# Mutating a minibinder against ribosomal protein uL22

The target, uL22, is a protein of the large ribosomal subunit. The site on it combines a helix end and a proline-containing loop with a neighboring spread of arginines and lysines.

Target sequence: MEAKAIARHVRVTPRKARRMVDLIRGKKATEAVTILKFAPQAAALPVRKTLESAIANARVKADKAGEPFRENDLYIKETYVDEGVTLKRFRARAQGRAARINKRTSHITVVVANKEGAR

Starting 92-residue minibinder: GVERAARRLMRLLRRGEEIPPREVERAMREIYRAIRRALRAGSLDIEELKRLLFEIDEILDELDEYVDEIEDAFDDFLDEVQKEILRAYLGQ

Here is the predicted structure of the unmutated complex.
Amino acid sequence: MEAKAIARHVRVTPRKARRMVDLIRGKKATEAVTILKFAPQAAALPVRKTLESAIANARVKADKAGEPFRENDLYIKETYVDEGVTLKRFRARAQGRAARINKRTSHITVVVANKEGAR
Amino acid sequence: GVERAARRLMRLLRRGEEIPPREVERAMREIYRAIRRALRAGSLDIEELKRLLFEIDEILDELDEYVDEIEDAFDDFLDEVQKEILRAYLGQ
């Protein structure tokens, strides 16, 4: 059994988001949630929320199939970050000048699966 | 402690015109040492630390595009902080 979640248009750069998803790829889902809870990086929160959504989707899928659901059986089968749009912002500075601010965004994908299909 | 050190870095970054990289590195080391002291004492407030570090990250996002070296150093610093927290709380 396998379930996916995608967070689109997340306001973190792909580089920072990739640092976080690389940290959790292949880990047990419950362990990854804990790692992300303690991580101080800004991208940890949206990655954690995406992972939690994938876990919730797995529960729904198991319930619909009439199968027992055990969160501890889930692992992160696949996770990656796609580059989103770049937001162009202008901000007035204290010296009376405007500065351009480019804000990159990300799409975060997390796929969880149980070992039932692999062990 | 950690809040005082973090707010010192925030004030340094908010000067906006000339931010000396060596002063930023020293301020980050001060925060790191404060975190280690708080971990050894069992007194680190993880949620407060995350709020402080997120605020620094927001300040960096508002700086001009030529702060990549500082942002890279801050990202590396956060990776080291994450390792220390995991060792202390999860035994990793």

The binder met the site with its third and fourth helices, setting nonpolar side chains around target F38 and P40 and acidic ones near target R15, K16, R19 and R91. All structures and binding effects here were computed; none were measured.

Each mutant was made from, and compared with, the best binder so far, called the parent.

## K50→Y, F54→I and Y89→L

Binder K50 hydrogen-bonded to the backbone of target K37, while F54 and Y89 rested against target A42 and F38, respectively. The triple mutant's predicted affinity fell far below the parent's. It had no reliably modelled binding position, and no single mutation could be blamed from this result.

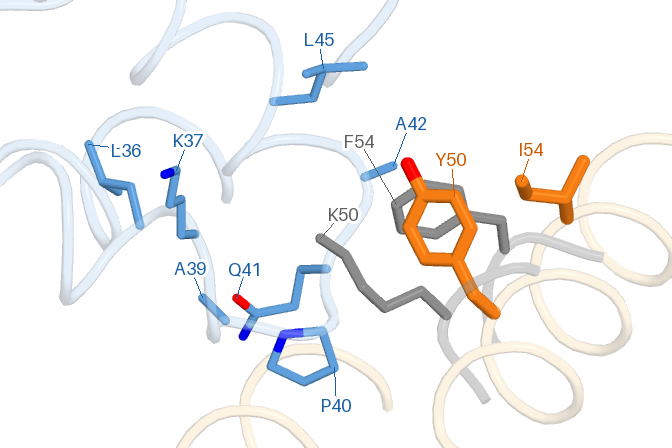
K50→Y and F54→I near target K37, P40 and A42, with old side chains gray, new ones orange and target residues blue. Each close-up shows one of several predicted models, with close polar atoms joined by dashes; the discussion ignores those that don't recur across predictions.

## D72→K

Binder D72 formed a salt bridge with target R15. With lysine there, predicted binding was on par with the parent's. K72 only grazed the arginine, suggesting that this bridge was dispensable.

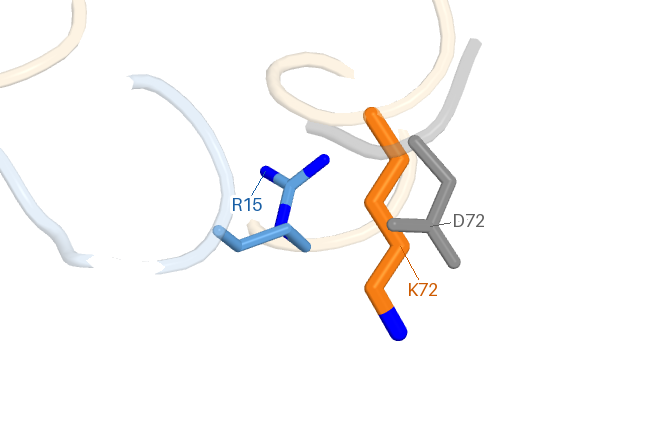
D72→K beside target R15.

## K50→E

This time binder K50, the partner of target K37's backbone, changed alone. Relative to the parent, K50→E made the predicted interaction far weaker. No dependable pose emerged. Glutamate cannot donate a hydrogen bond to a backbone carbonyl as lysine can, which may explain the loss.

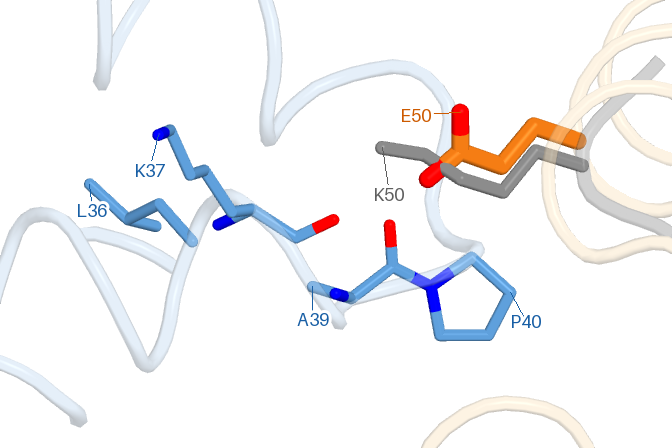
K50→E near target L36, K37, A39 and P40.

## I46→N

Binder I46 lay against target F38. The affinity computed for I46→N trailed far behind the parent's. The binder's placement became uncertain, perhaps because a polar amide makes a poor cover for an aromatic ring.

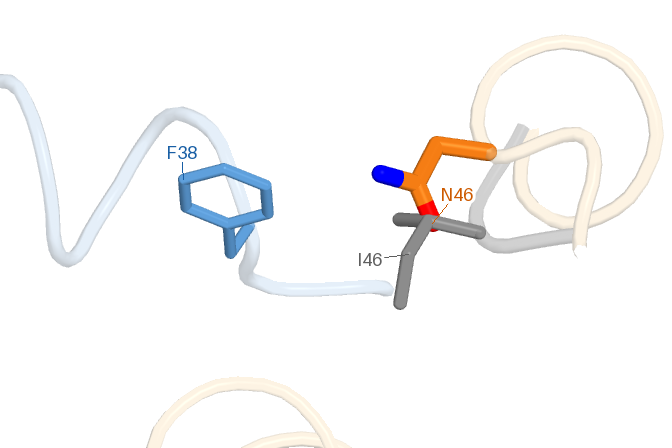
I46→N beside target F38.

## Y89→E

Binder Y89 also leaned on target F38. The glutamate mutant was predicted to bind about as tightly as the parent. E89 kept that contact, so a ring seemed unnecessary here. Elsewhere, binder D75 gained contact with target R19, and binder Q82 a hydrogen bond to target Q41.

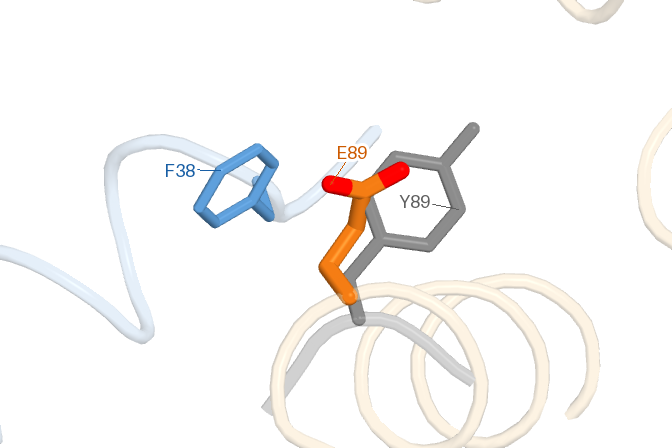
Y89→E beside target F38.

## D61→E

Binder D61 shared a backbone hydrogen bond with target K103. D61→E left the modelled interaction about as strong as the parent's. The longer acid kept that bond and added a salt bridge to target K16, without evident benefit.

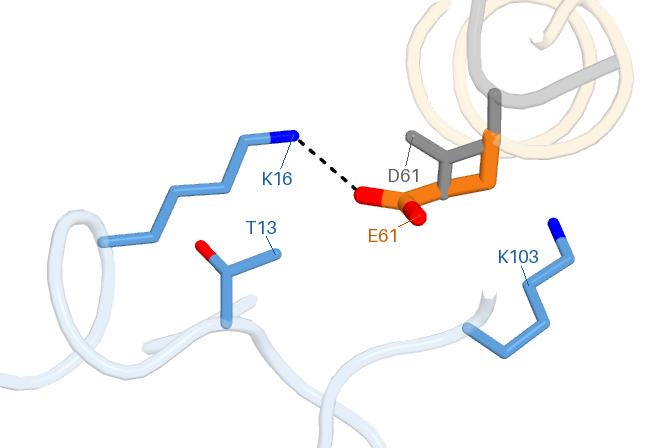
D61→E among target T13, K16 and K103.

## D75→K

Binder D75 was salt-bridged to target R15. Predicted affinity with lysine fell far short of the parent's. The complex could not be modelled with confidence; repulsion from target R15, K16 and R19 was a plausible cause.

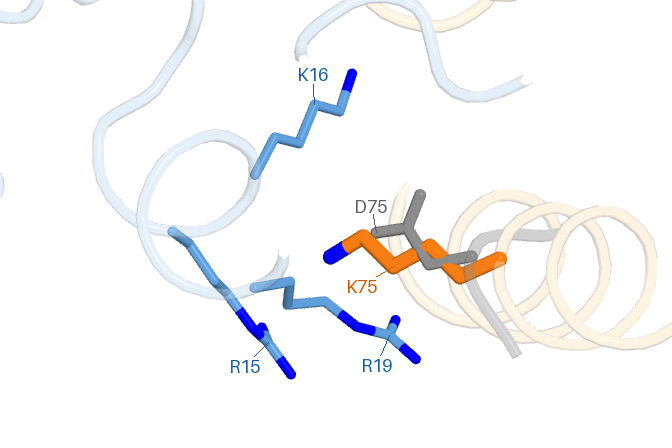
D75→K near target R15, K16 and R19.

## D61→L

Binder D61, with its backbone hydrogen bond to target K103, next became leucine. Expected binding roughly matched the parent's. L61 only brushed that lysine, and binder L78 lost contact with target P40. With both glutamate and leucine tolerated, position 61 appeared to contribute little.

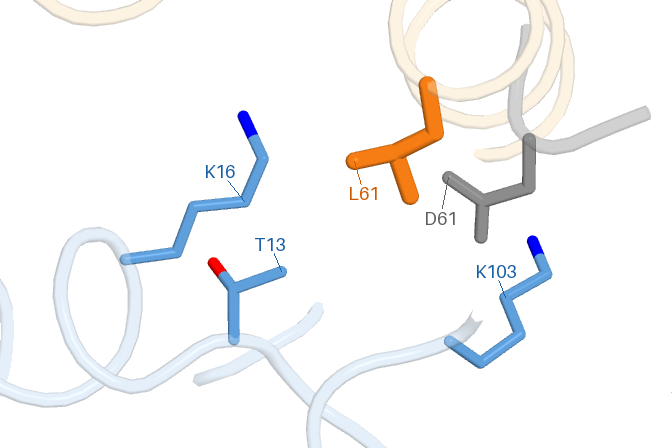
D61→L among target T13, K16 and K103.

## L78→S

Binder L78 nestled against target P40 and Q41. Compared with the parent, L78→S weakened the predicted interaction. No clear pose was found, but small, polar serine probably gave up useful nonpolar contact with the loop.

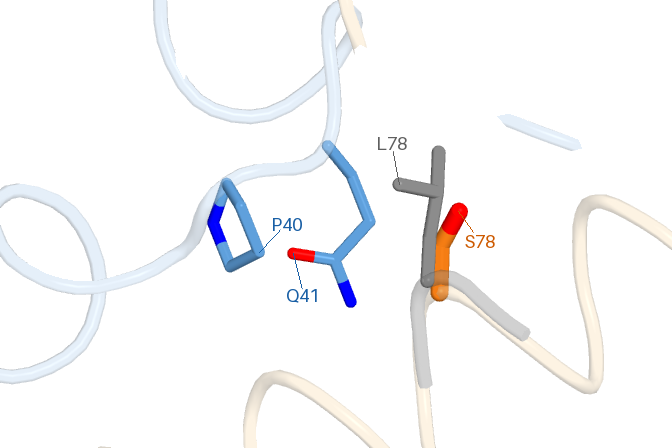
L78→S beside target P40 and Q41.

## L53→T

Binder L53 sat against target P40. With threonine, computed affinity about equalled the parent's. T53 only skimmed target P40, Q41 and A42. New contacts from binder L49 to target P40 and from binder D75 to target R19 may have compensated.

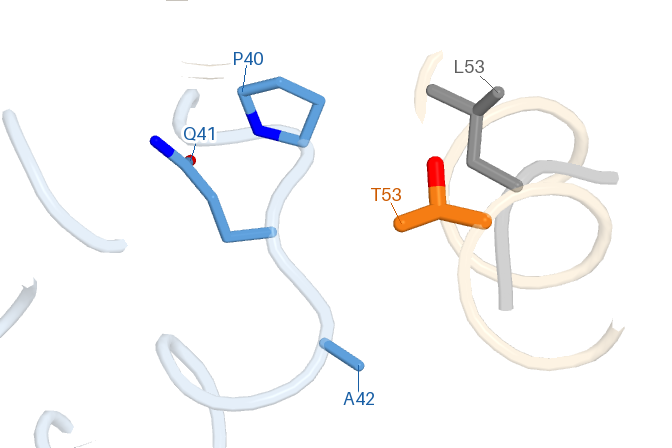
L53→T near target P40, Q41 and A42.

## E62→K

Binder E62 lay along target R91, forming a salt bridge, and shared a backbone hydrogen bond with target R93. The lysine mutant was predicted to bind more loosely than the parent. Its placement was unreliable, possibly because a positive charge now faced those arginines.

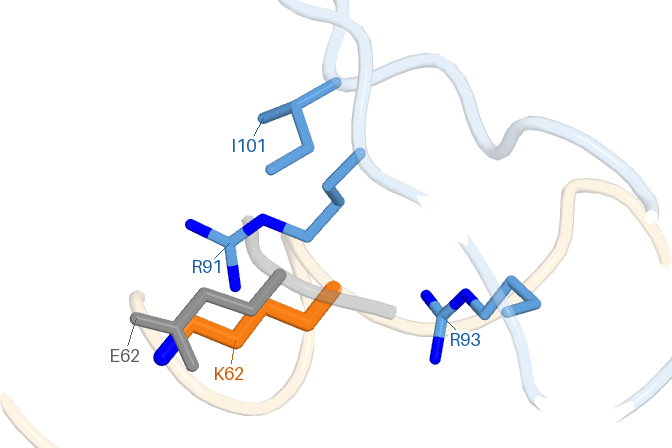
E62→K near target R91, R93 and I101.

## L78→F

Phenylalanine replaced binder L78, which touched target P40 and Q41. This made the modelled interaction far weaker than the parent's, with no trustworthy pose. Together with the serine result, it suggested a space suited to leucine's size and shape.

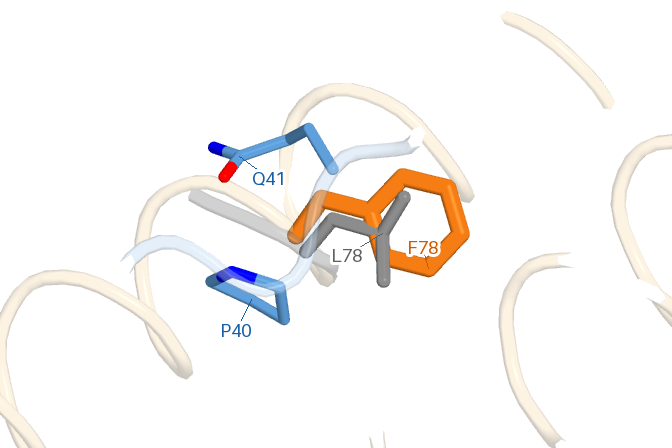
L78→F beside target P40 and Q41.

## D76→Y

Binder D76 made a salt bridge with target R19. Predicted affinity for D76→Y stayed close to the parent's. Tyrosine hardly reached the arginine, so this bridge also looked optional. Binder Q82 gained a hydrogen bond to target Q41, while binder E71 and L78 lost packing against target K16 and P40, respectively.

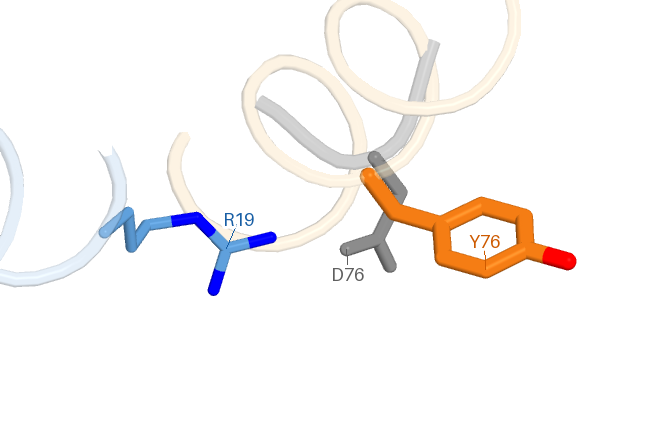
D76→Y beside target R19.

## V81→M

Binder V81 pressed against target P40. The methionine mutant was expected to bind less tightly than the parent. Its pose was unresolved, though the longer side chain may have crowded the proline.

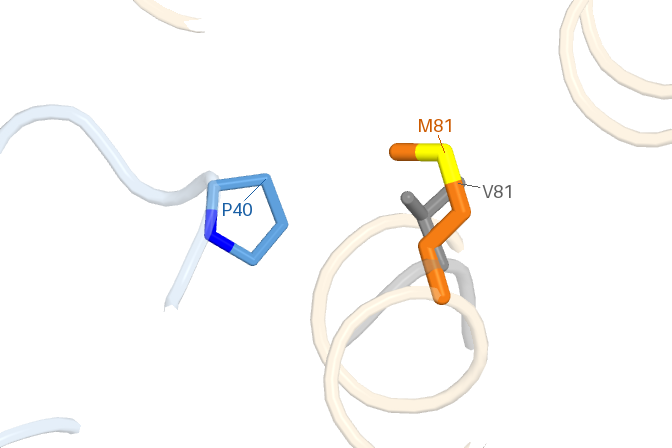
V81→M beside target P40.

## D75→Q

Binder D75, salt-bridged to target R15, became neutral glutamine. Relative to the parent, this strengthened the predicted interaction, and the mutant replaced the starting design as parent.

Q75 traded the bridge for packing against target K16 and R19. Binder E71, L86 and L90 lost packing against target K16, I35 and T34, respectively. Glutamine may have offered more reach than aspartate without the repulsion lysine would bring.

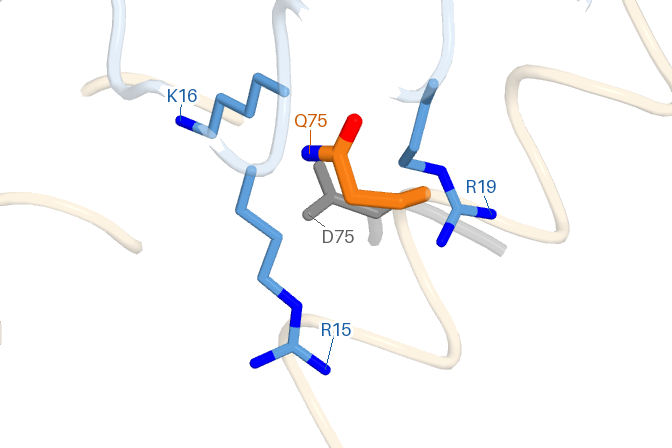
D75→Q near target R15, K16 and R19.

## Q82→H

Binder Q82 rested on target A39 and P40. The affinity predicted for Q82→H far exceeded the parent's, and the mutation was carried forward alongside D75→Q.

H82 kept both contacts, added packing against target I35 and Q41, and hydrogen-bonded to Q41 and the I35 backbone. Its ring can both donate and accept hydrogen bonds, which probably helped it span helix and loop. Binder E71 and L90 regained their packing, while binder E62 lost its salt bridge to target R91 in this model.

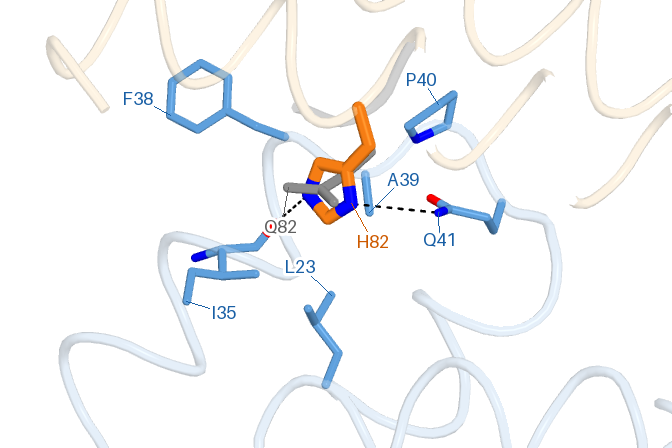
Q82→H among target I35, A39, P40 and Q41.

## F54→Y, L63→H and Y66→E

Binder F54 touched target A42, whereas binder L63, in the third helix, and Y66, in a loop, had no lasting target contact. The triple mutant was predicted to bind more tightly than the parent and became the new parent.

Y54 spread across target P40, Q41 and A42, while binder I46 lost contact with target F38. Binder H63 and E66 still made no consistent contact. Tyrosine's broader coverage could explain the gain, but none of the three mutations was tried alone.

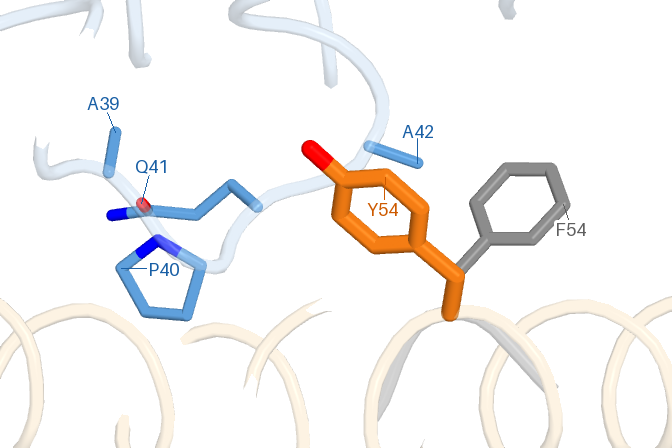
F54→Y beside target A39, P40, Q41 and A42.

## V81→F

Binder V81, still against target P40, became phenylalanine. This made the computed interaction far weaker than the parent's. F81 kept the contact, and binder I85 also reached the proline, so the contacts alone did not explain the drop. As with methionine, excess bulk was a possible cause.

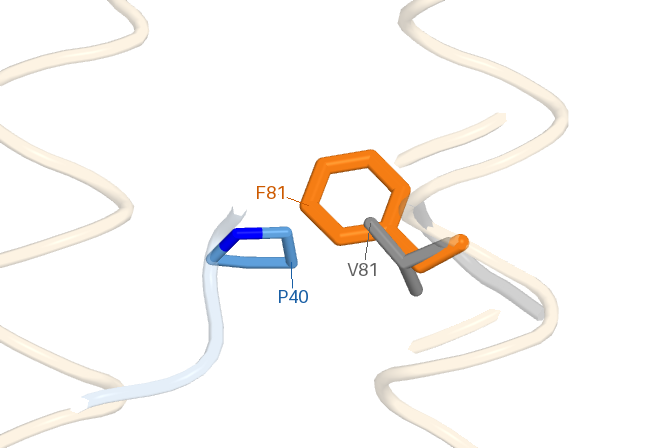
V81→F beside target P40.

## E71→D

Binder E71 both lay against target K16 and formed a salt bridge with it. Predicted binding with aspartate was level with the parent's, and the parent was retained. The shorter D71 kept only the bridge, suggesting that the packing mattered little.

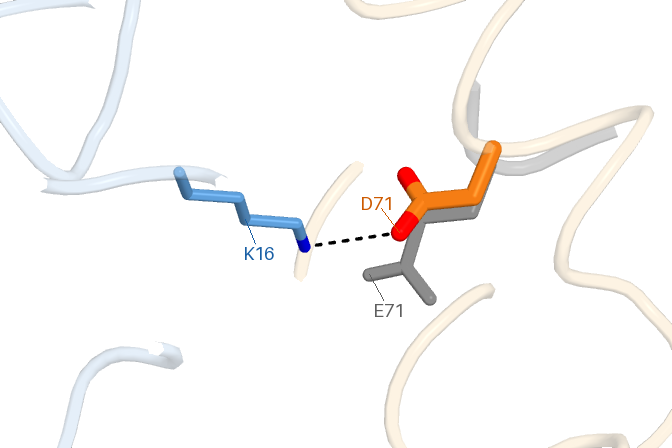
E71→D beside target K16.

## The final design and what uL22 favored

The best design carried F54→Y, L63→H, Y66→E, D75→Q and Q82→H. It had a confidently modelled interface and was predicted to bind far better than the start.

Final sequence: GVERAARRLMRLLRRGEEIPPREVERAMREIYRAIRRALRAGSLDIEELKRLLYEIDEILDEHDEEVDEIEDAFQDFLDEVHKEILRAYLGQ

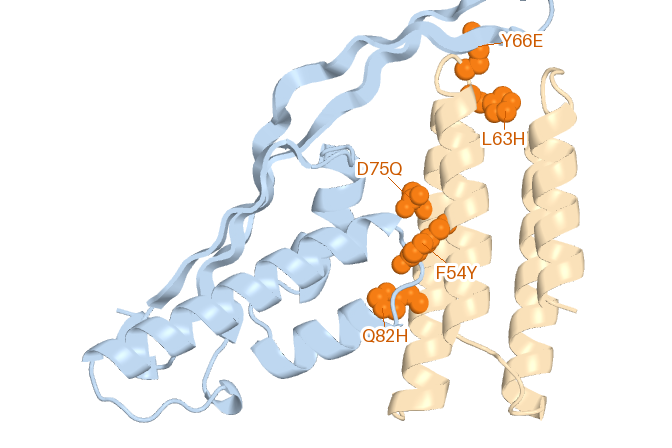
The final complex, with the target pale blue, the binder pale orange and the mutated side chains as orange spheres.

The predictions favored a close fit around the target's A39–Q41 loop. On the binder, that meant histidine at 82 for packing and hydrogen bonds, leucine at 78, compact valine at 81, and lysine at 50 to bond with the backbone of target K37. Tyrosine at binder position 54 was favored only as part of a triple mutation. Near target F38, binder position 46 preferred isoleucine to asparagine, although its contact later disappeared.

Facing the target's basic residues, the predictions favored neutral glutamine at binder position 75 and glutamate over lysine at 62, while the acids at 61, 72 and 76 were individually replaceable. They argued against lysine at binder positions 62 or 75, glutamate at 50, bulkier side chains at 78 or 81, and a small polar residue at 78.